The target is YycF, a bacterial transcriptional regulatory protein that serves as the response regulator of a two-component signalling system; the chain used here may be only one domain of it.

Target sequence: MAHILLIEDDPAVRDTFEIILNADGHNVTTAVDGRQGLALLRSTDVDLVLTDIIMPNCDGVEVIRELRKHADAPPVIAISGGARTSAANYLEVAKLLGAQQILSKPIGAMELLRSVADVLAAQPVK

The binder is a minibinder of 75 residues, and the design from which the work begins reads as follows.

Starting design: MKLKTVEELKKMSDEEFRQFAKKFLRLMFKKVGFSDEDEDESAEELAERMVRRFKGNDELLEKFVKAMRRVMERQ

Folding the sequences together gives this model.
């Protein structure tokens, strides 16, 4: 079981991700954009951040940059919009996180859960 | 397909809940653009997990009902 911060601006997509993660036994805190996500991280301990790279405000790359400034920040999985994600944004996120922590749409539900499990398993034992 | 209340979900047998959850997971996946390559197998597996984790947890059942309402209202 882990506590996941989910940053996603589309309400139906956000609720769908939350249900999938809850079904695997994770607790989820949601944020509608990067600003809300970063504010929650100041007051909430989370084990993993799941964020969309492409949001109306381009907040996902900013969230990732901010988290990478702190050695104690949780790991991040980024969601790429495929053709809608610029090569520059994709490459910057890959440099910050590594390509293994970027999921490209369309995403399989079991693919999402496997990626979460792999990232959590790679962390030091809490 | 009709929205259910938390109380209606709680009254379902495990098999009734699993079939209902599977049906709504498939609708959710379609509406939000999840990959459909192994869609039936994914919905089956998740529905089984939901029987174990959502039945008996009112908070999770409320989230399920909220998600169903949101997805059905999308179109």
């Amino acid at each position: 079981m882990a506590h996941i911060l989910l940053i996603e601006d589309d309400p139906a997509v956000r609720d769908t991700f939350e249900i999938i993660l809850n079904a695997d036994g994770h607790n989820v805190t949601t944020a509608v954009d990067g600003r809300q996500g970063l504010a929650l991280l100041r007051s909430t301990d989370v084990d993993l951040v799941l964020t969309d790279i492409i949001m109306p405000n381009c907040d996902g790359v900013e969230v990732i940059r901010e988290l990478r400034k702190h050695a104690d920040a949780p790991p991040v999985i980024a969601i790429s919009g495929g053709a809608r994600t610029s090569a520059a944004n994709y490459l910057e996120v890959a440099k910050l996180l590594g390509a293994q922590q970027i999921l490209s749409k369309p995403i399989g539900a079991m693919e999402l859960l496997r990626s979460v499990a792999d990232v959590l398993a790679a962390q030091p034992v809490k | 397909m009709k929205l259910k209340t938390v109380e209606e979900l709680k009254k379902m047998s495990d098999e009734e809940f699993r079939q209902f959850a599977k049906k709504f997971l498939r609708l959710m996946f379609k509406k939000v653009g999840f990959s459909d390559e192994d869609e039936d197998e994914s919905a089956e597996e998740l529905a089984e997990r939901m029987v174990r984790r959502f039945k008996g947890n009112d908070e999770l059942l409320e989230k399920f009902v909220k998600a169903m309402r949101r997805v059905m209202e999308r179109q």

Three of the binder's helices and one of its loops meet the target. On helix 2, M28, F29 and V32 lie against the target helix that runs from P11 to D24, with F29 also reaching the target's A109. In the loop that follows, F34 sits among the target's T16, F17, I20 and A109, while S35 touches P106 and pairs backbone to backbone with I107. Helix 3 brings E45 and L46 to the target's M110 and I20, and R49 and R53 to the far end of the target helix, around A23, D24 and G25. Helix 4 is largely a row of basic residues, with K63, R70 and R74 facing the target's E18, D15 and D10. All the structures and binding outcomes described here are computed, not measured, and however plausible they look they remain predictions.

Trial 1 combines V32→A + F34→D + L46→M + R53→F. The result is a far poorer predicted binder than the parent sequence, which is therefore retained. In the parent, V32 and F34 cover the target's A12, V13, T16, F17, I20 and A109; A32 and D34 hold no steady contact there. M46 reaches more of the target than L46 did, adding A109, M110 and L113 to I20, and F53 keeps A23 but gives up the polar contact with its backbone. A likely contributor is the acidic D34, poorly suited to a largely nonpolar patch, though the four edits cannot be separated.

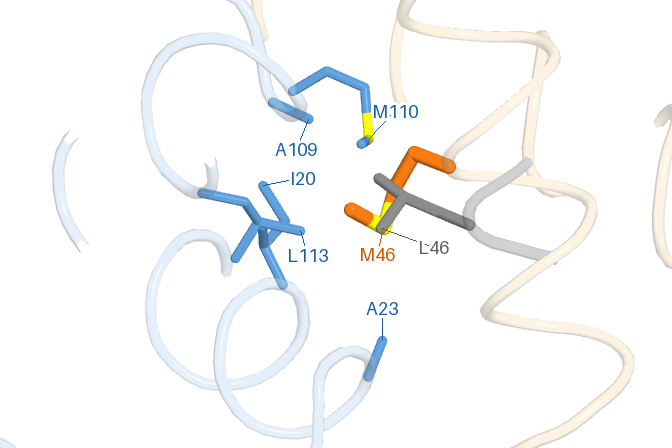
Close-up of L46→M, with the old side chain in gray, the new one in orange and the target's I20, A23, A109, M110 and L113 in blue. Only one of the repeated predictions is pictured each time, with dashes for its possible hydrogen bonds; the description keeps to bonds found in a majority of the models.

Trial 2 tests F29→M + L46→S + F64→M + V71→A. Predicted binding is reduced, and none of these edits is carried forward. F29 rests on the target's I20 and A109 in the parent sequence, whereas M29 only grazes them. L46 loses its place on I20 when it becomes S46, which just brushes A23. Positions 64 and 71 have little contact before or after. The small, polar S46 probably fills the nonpolar site less well than leucine, but the loss belongs to the group as a whole.

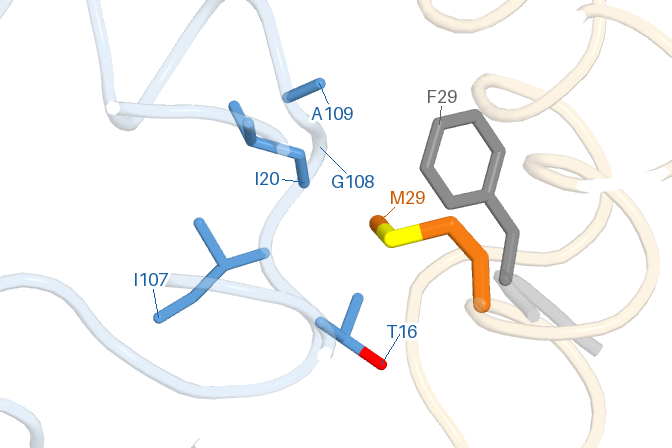
Close-up of F29→M beside the target's T16, I20, I107, G108 and A109.

Trial 3 brings together Q19→K + V32→A + R53→N + E62→K. Predicted binding is essentially unchanged, and the parent sequence stays in place. Residues 19 and 62 touch nothing on the target in either version. A32 still meets the target's V13 and T16, losing only A12, and N53 keeps the hydrogen bond to the backbone of A23 while giving up its packing against D24 and G25. The retained polar contact may help explain why the shorter side chain at 53 is tolerated in this company.

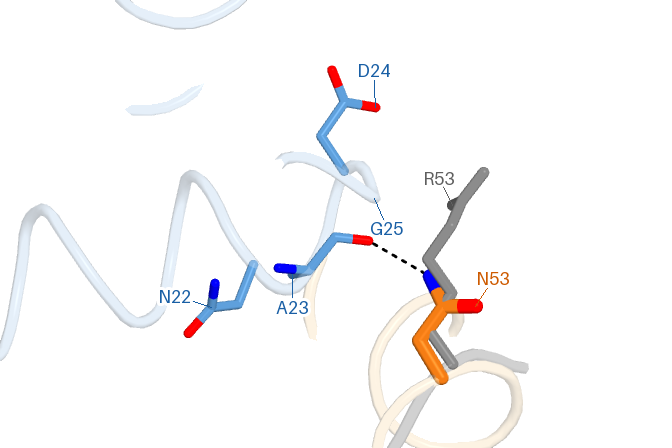
Close-up of R53→N near the target's N22, A23, D24 and G25.

Trial 4 pairs L46→F with K63→P. The modelled interaction becomes far weaker, so both edits are dropped. F46 touches more of the target than L46 does, extending from I20 to A23, A109, M110 and L113. On helix 4 the change runs the other way: K63 forms a salt bridge with the target's E18, and P63 merely skims I19. Proline also tends to disrupt a helix, which offers a plausible reason for the drop, although the trial does not isolate it from the bulkier residue at 46.

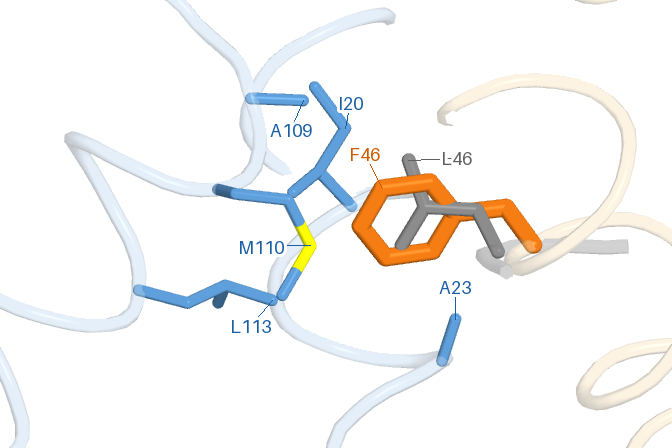
Close-up of L46→F with the target's I20, A23, A109, M110 and L113.

Trial 5 joins L25→Y to K63→F. This version comes out behind in the prediction, and the parent sequence is kept. Y25 has only a marginal contact with A109, much as L25 had with I19. F63 gives up the salt bridge with the target's E18 but lies against D15, E18 and I19. Elsewhere, the binder's F29 loses its hold on I20 and A109. The bulk of the new aromatic residues may have shifted helix 2, an inference that cannot be assigned to either edit.

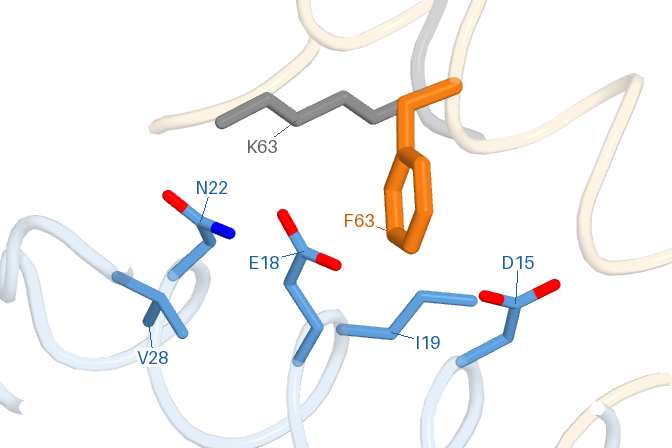
Close-up of K63→F with the target's D15, E18, I19, N22 and V28.

Trial 6 makes the edits L46→M + R53→Y. The pair is a poorer predicted binder, and neither change is adopted. M46 stays on the target's I20 and adds M110 and L113. Y53 still covers A23 and G25, but R53's hydrogen bond to the backbone of A23 and its contact with D24 are gone. Losing a positive charge beside the acidic D24 may cost more than the added nonpolar contact at 46 returns, though the contacts alone do not settle this.

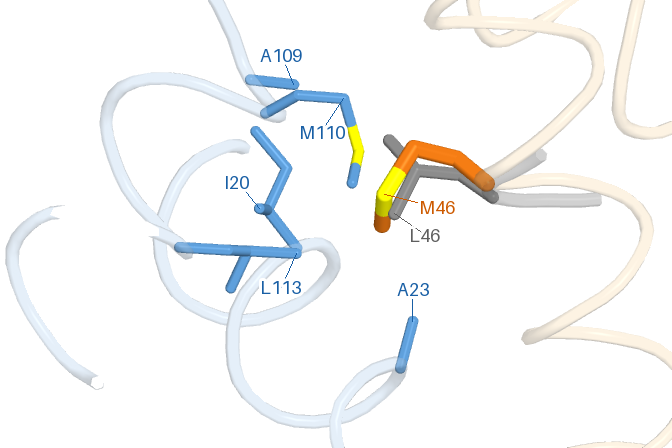
Close-up of L46→M against the target's I20, A23, A109, M110 and L113.

Trial 7 consists of F29→I + R53→M. It is level with the parent sequence in the prediction, and the parent is not replaced. I29 is left with a faint contact to the target's A109 where F29 had packed on both I20 and A109. M53 loses the hydrogen bond to the backbone of A23 yet continues to cover A23 and G25. Methionine's long nonpolar side chain probably preserves some of the arginine's coverage; why the weaker contact at 29 costs nothing visible is not explained by the model.

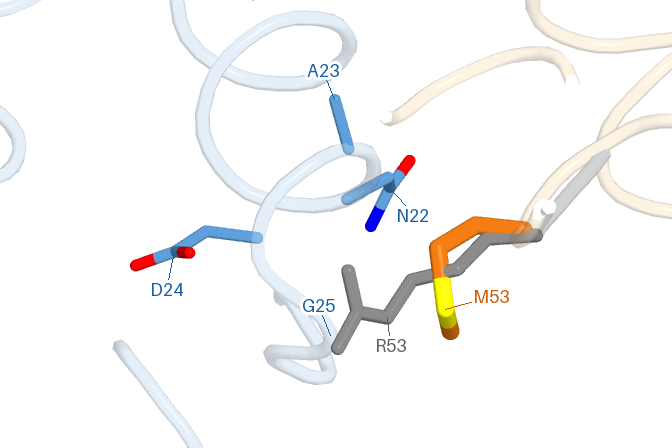
Close-up of R53→M at the target's N22, A23, D24 and G25.

Trial 8 introduces F34→L + R74→M. Predicted binding again shows no meaningful change, and the parent sequence remains the reference. L34 keeps the target's F17 and gains I107, but leaves T16, I20 and A109. M74 retains its packing on A12 without the salt bridge that R74 makes with D10. Both replacements are nonpolar and of fair size, which may be why enough contact survives.

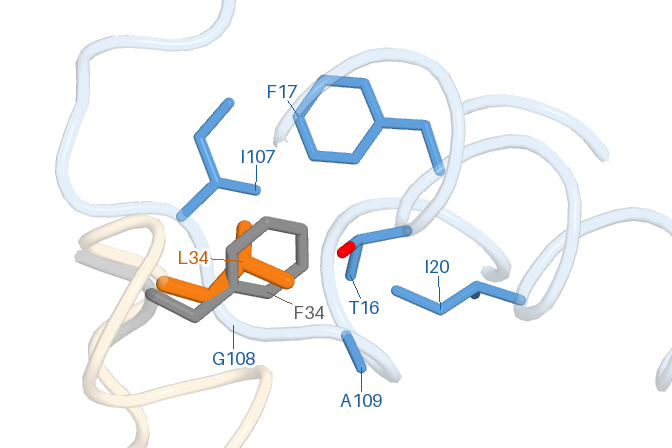
Close-up of F34→L among the target's T16, F17, I20, I107, G108 and A109.

Trial 9 changes two neighbours on helix 4, K63→M + F64→M. The variant is predicted to bind about as well as the parent sequence, and the edits are not carried forward. M63 gives up the salt bridge with the target's E18 but packs on E18, I19 and N22. M64, like F64 before it, has only a slight contact with I19. The broader nonpolar contact at 63 plausibly offsets the lost charge pair.

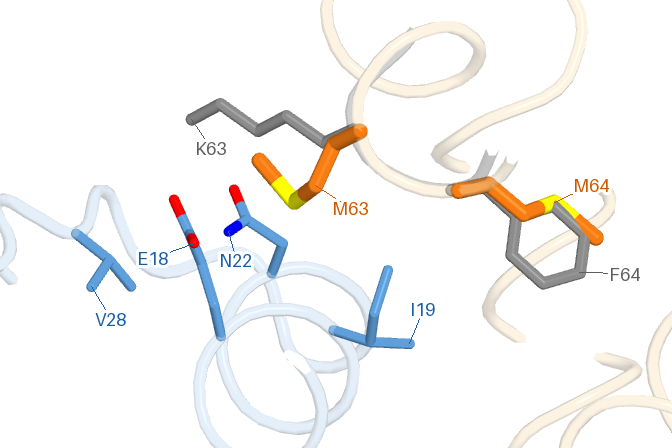
Close-up of K63→M and F64→M near the target's E18, I19, N22 and V28.

Trial 10 sets V32→W + R49→V. The modelled interaction is far weaker, and the parent sequence stands. V32 had fitted against the target's A12, V13 and T16, and R49 had packed on A23 while forming a salt bridge with D24. For the edited pair, the model does not settle on a reliable placement, so the new contacts cannot be read. Tryptophan may simply be too large for the space valine occupied, but the loss of the arginine's charge is an equally open explanation.

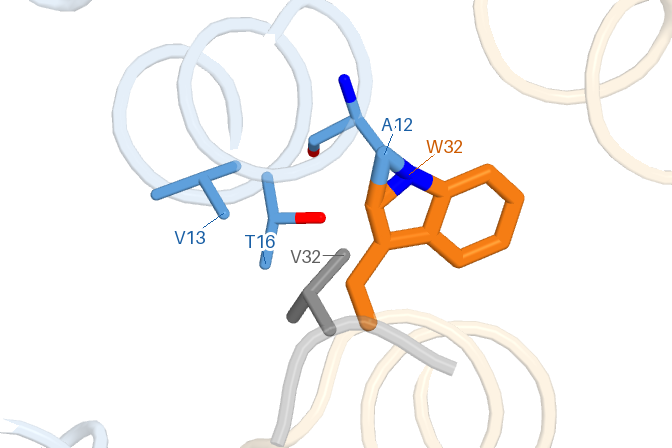
Close-up of V32→W at the target's A12, V13 and T16.

Trial 11 applies S35→N + R49→V + R70→M + R74→I. The outcome is a far poorer predicted binder, and all four edits are set aside. N35 preserves both the contact with the target's P106 and the backbone pairing with I107. V49 and M70 keep their packing, on A23 and on P11 and A12 respectively, but the salt bridges to D24 and D15 vanish, as does R74's with D10. Removing three positive charges opposite an acidic surface is the likeliest common cause.

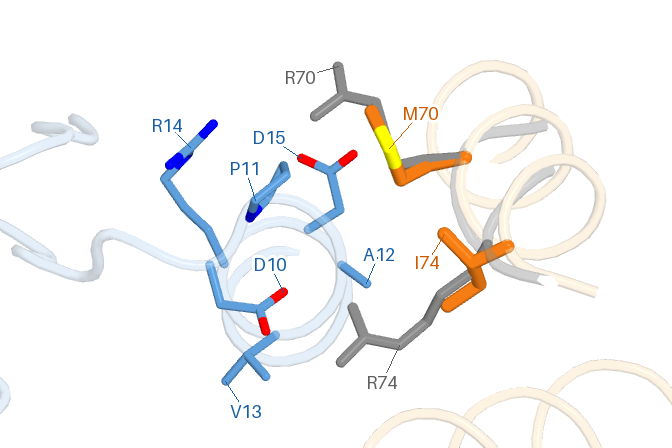
Close-up of R70→M and R74→I with the target's D10, P11, A12, V13, R14 and D15.

Trial 12 couples S42→L with R74→E. Predicted binding falls, and the parent sequence is unchanged. L42 gains packing on the target's A109 and M110, which S42 hardly reached. E74, by contrast, loses R74's salt bridge with D10 and retains only light contact with P11 and A12. Placing a negative charge near the acidic D10 probably outweighs the gain at 42.

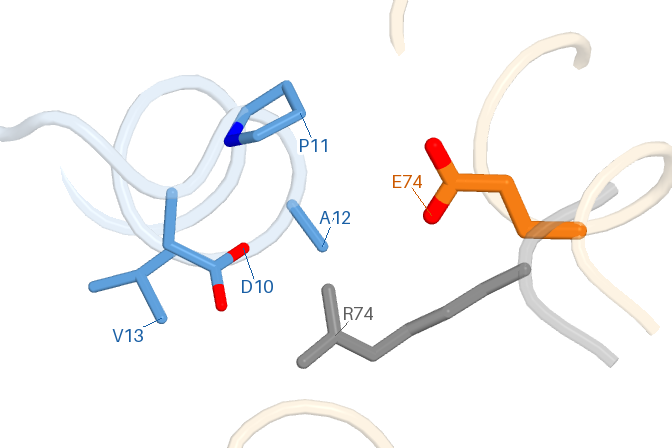
Close-up of R74→E beside the target's D10, P11, A12 and V13.

Trial 13 gathers F29→L + K31→V + S35→D + S42→D. It is a better predicted binder than the parent sequence, and all four edits are carried forward. D42 makes a hydrogen bond to the backbone of the target's A109 and packs on A109 and M110, where S42 had little more than a passing contact. Other contacts thin out: L29 rests only lightly on I20 and A109, and D35 loses the backbone pairing with I107. V31, like K31, stays clear of the target. The new polar contact at 42 may account for part of the gain, which the trial credits only to the set.

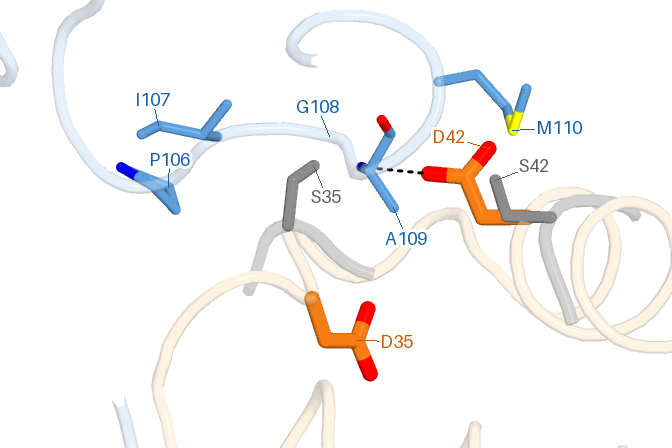
Close-up of S42→D and S35→D with the target's P106, I107, G108, A109 and M110.

Trial 14 adds L9→M + V32→A to that new parent. Predicted binding is improved, and both edits join the parent sequence. Residue 9 has no steady contact with the target in either form. A32 gives up A12 but remains on V13 and T16, while L29 now packs on I20 and D35 on P106 and I107. The smaller alanine may let helix 2 and its loop settle closer, although the share owed to L9→M is unknown.

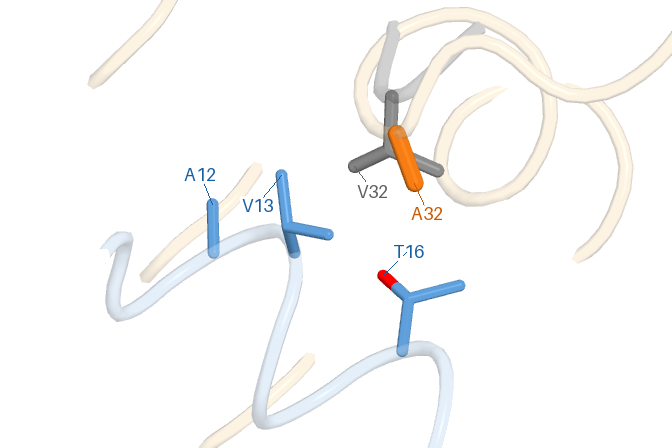
Close-up of V32→A at the target's A12, V13 and T16.

Trial 15 tries R52→I + K66→R. The prediction places it level with the parent sequence, which is kept. Position 52 does not touch the target before or after. K66 forms a salt bridge with the target's D15; R66 keeps it and adds another with E18. Since the positive charge is conserved, a similar result is unsurprising, even if the extra charge pair brings no visible benefit.

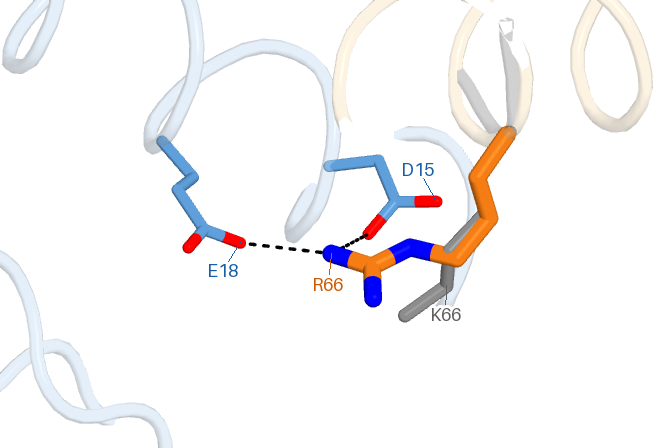
Close-up of K66→R with the target's D15 and E18.

Trial 16 edits L29→I + F34→V + D42→V + R49→V. Predicted binding is greatly reduced, and the parent sequence is retained. I29 leaves the target's I20, and V34 covers F17, I107, G108 and A109 but no longer I20 or L112. V42 keeps M110 without the hydrogen bond to the backbone of A109, and V49 keeps A23 without the salt bridge to D24. The simultaneous loss of bulk and of polar contacts fits the large drop, with no single edit identifiable as its source.

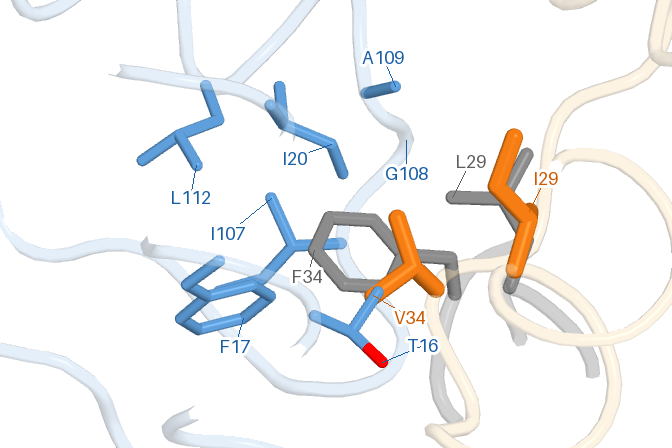
Close-up of F34→V and L29→I among the target's T16, F17, I20, I107, G108, A109 and L112.

Trial 17 combines D35→E + M50→Y + R70→K + R74→K. This too comes out far behind in the prediction, and none of it is kept. D35 packs on the target's P106 and I107 and pairs with I107 through its backbone; E35 retains only a trace of contact with P106. Y50 gains a hydrogen bond to the backbone of I19 and packs on I19, N22 and A23. K70 holds its salt bridge with D15 but leaves P11 and A12, and K74 loses the one with D10. Charge is conserved at 35, 70 and 74, so the differences in side-chain size and shape are the more likely source of trouble.

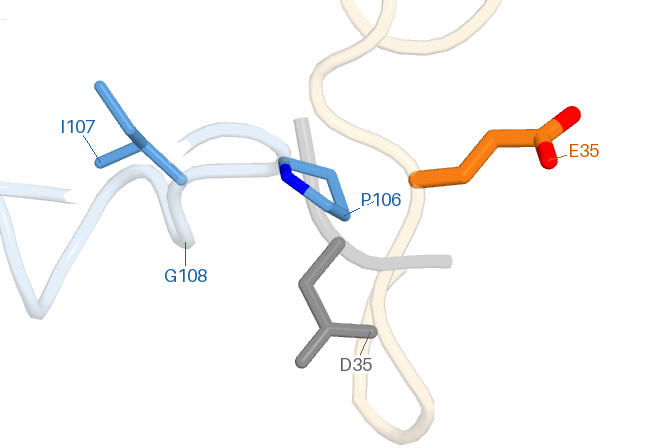
Close-up of D35→E with the target's P106, I107 and G108.

The best design overall is therefore the parent sequence left by trial 14. It carries L9→M, F29→L, K31→V, V32→A, S35→D and S42→D, and is a far better predicted binder than the starting design.

Final design: MKLKTVEEMKKMSDEEFRQFAKKFLRLMLKVAGFDDEDEDEDAEELAERMVRRFKGNDELLEKFVKAMRRVMERQ

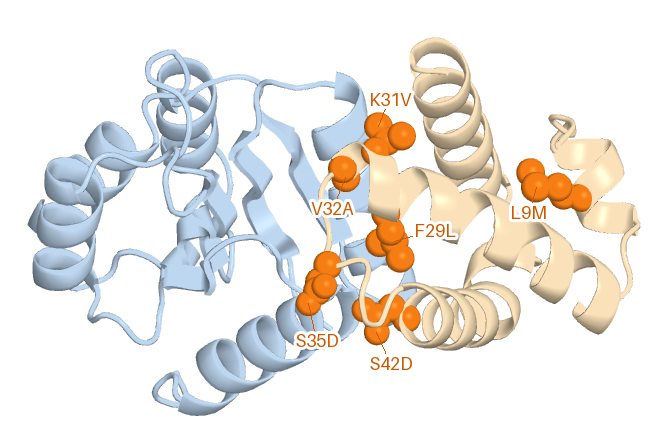
The whole final complex, with the target in pale blue, the binder in pale orange and the side chains that differ from the start as orange spheres.

Taken together, the predictions favor a binder that places a compact nonpolar surface on the middle of the target helix and surrounds it with well-chosen charges. At 32, facing the target's V13 and T16, alanine is accepted and tryptophan appears only in a failing pair. At 34, near F17, I20 and A109, a sizeable nonpolar residue seems wanted: phenylalanine is retained and leucine is tolerated, whereas aspartate and valine occur only in sets that lose heavily. Leucine at 46 is best left alone, since serine, methionine and phenylalanine all arrive in poorer combinations, even when they touch more of the target.

The acidic residues of the target call for basic partners. Every set that replaces R49, opposite D24, with valine falls far behind. R70, opposite D15, also appears worth keeping, as both sets that change it lose heavily. R74, near D10, is less strict: methionine is tolerated beside F34→L, but glutamate, isoleucine and lysine feature only in losing sets. At 63, lysine suits E18 and methionine can stand in, while proline and phenylalanine are doubtful. Position 53 accepts asparagine or methionine in neutral sets, but tyrosine and phenylalanine only in poorer ones.

Around the target's P106 to M110, the predictions favor aspartate at both 35 and 42, the latter reaching the backbone of A109. Lengthening D35 to glutamate or replacing D42 with valine is best avoided, with the caution that each was tried only alongside other edits. That caution applies throughout: these are preferences inferred from combinations, and contact gained at one position does not reliably repay a charge pair or a good fit lost at another.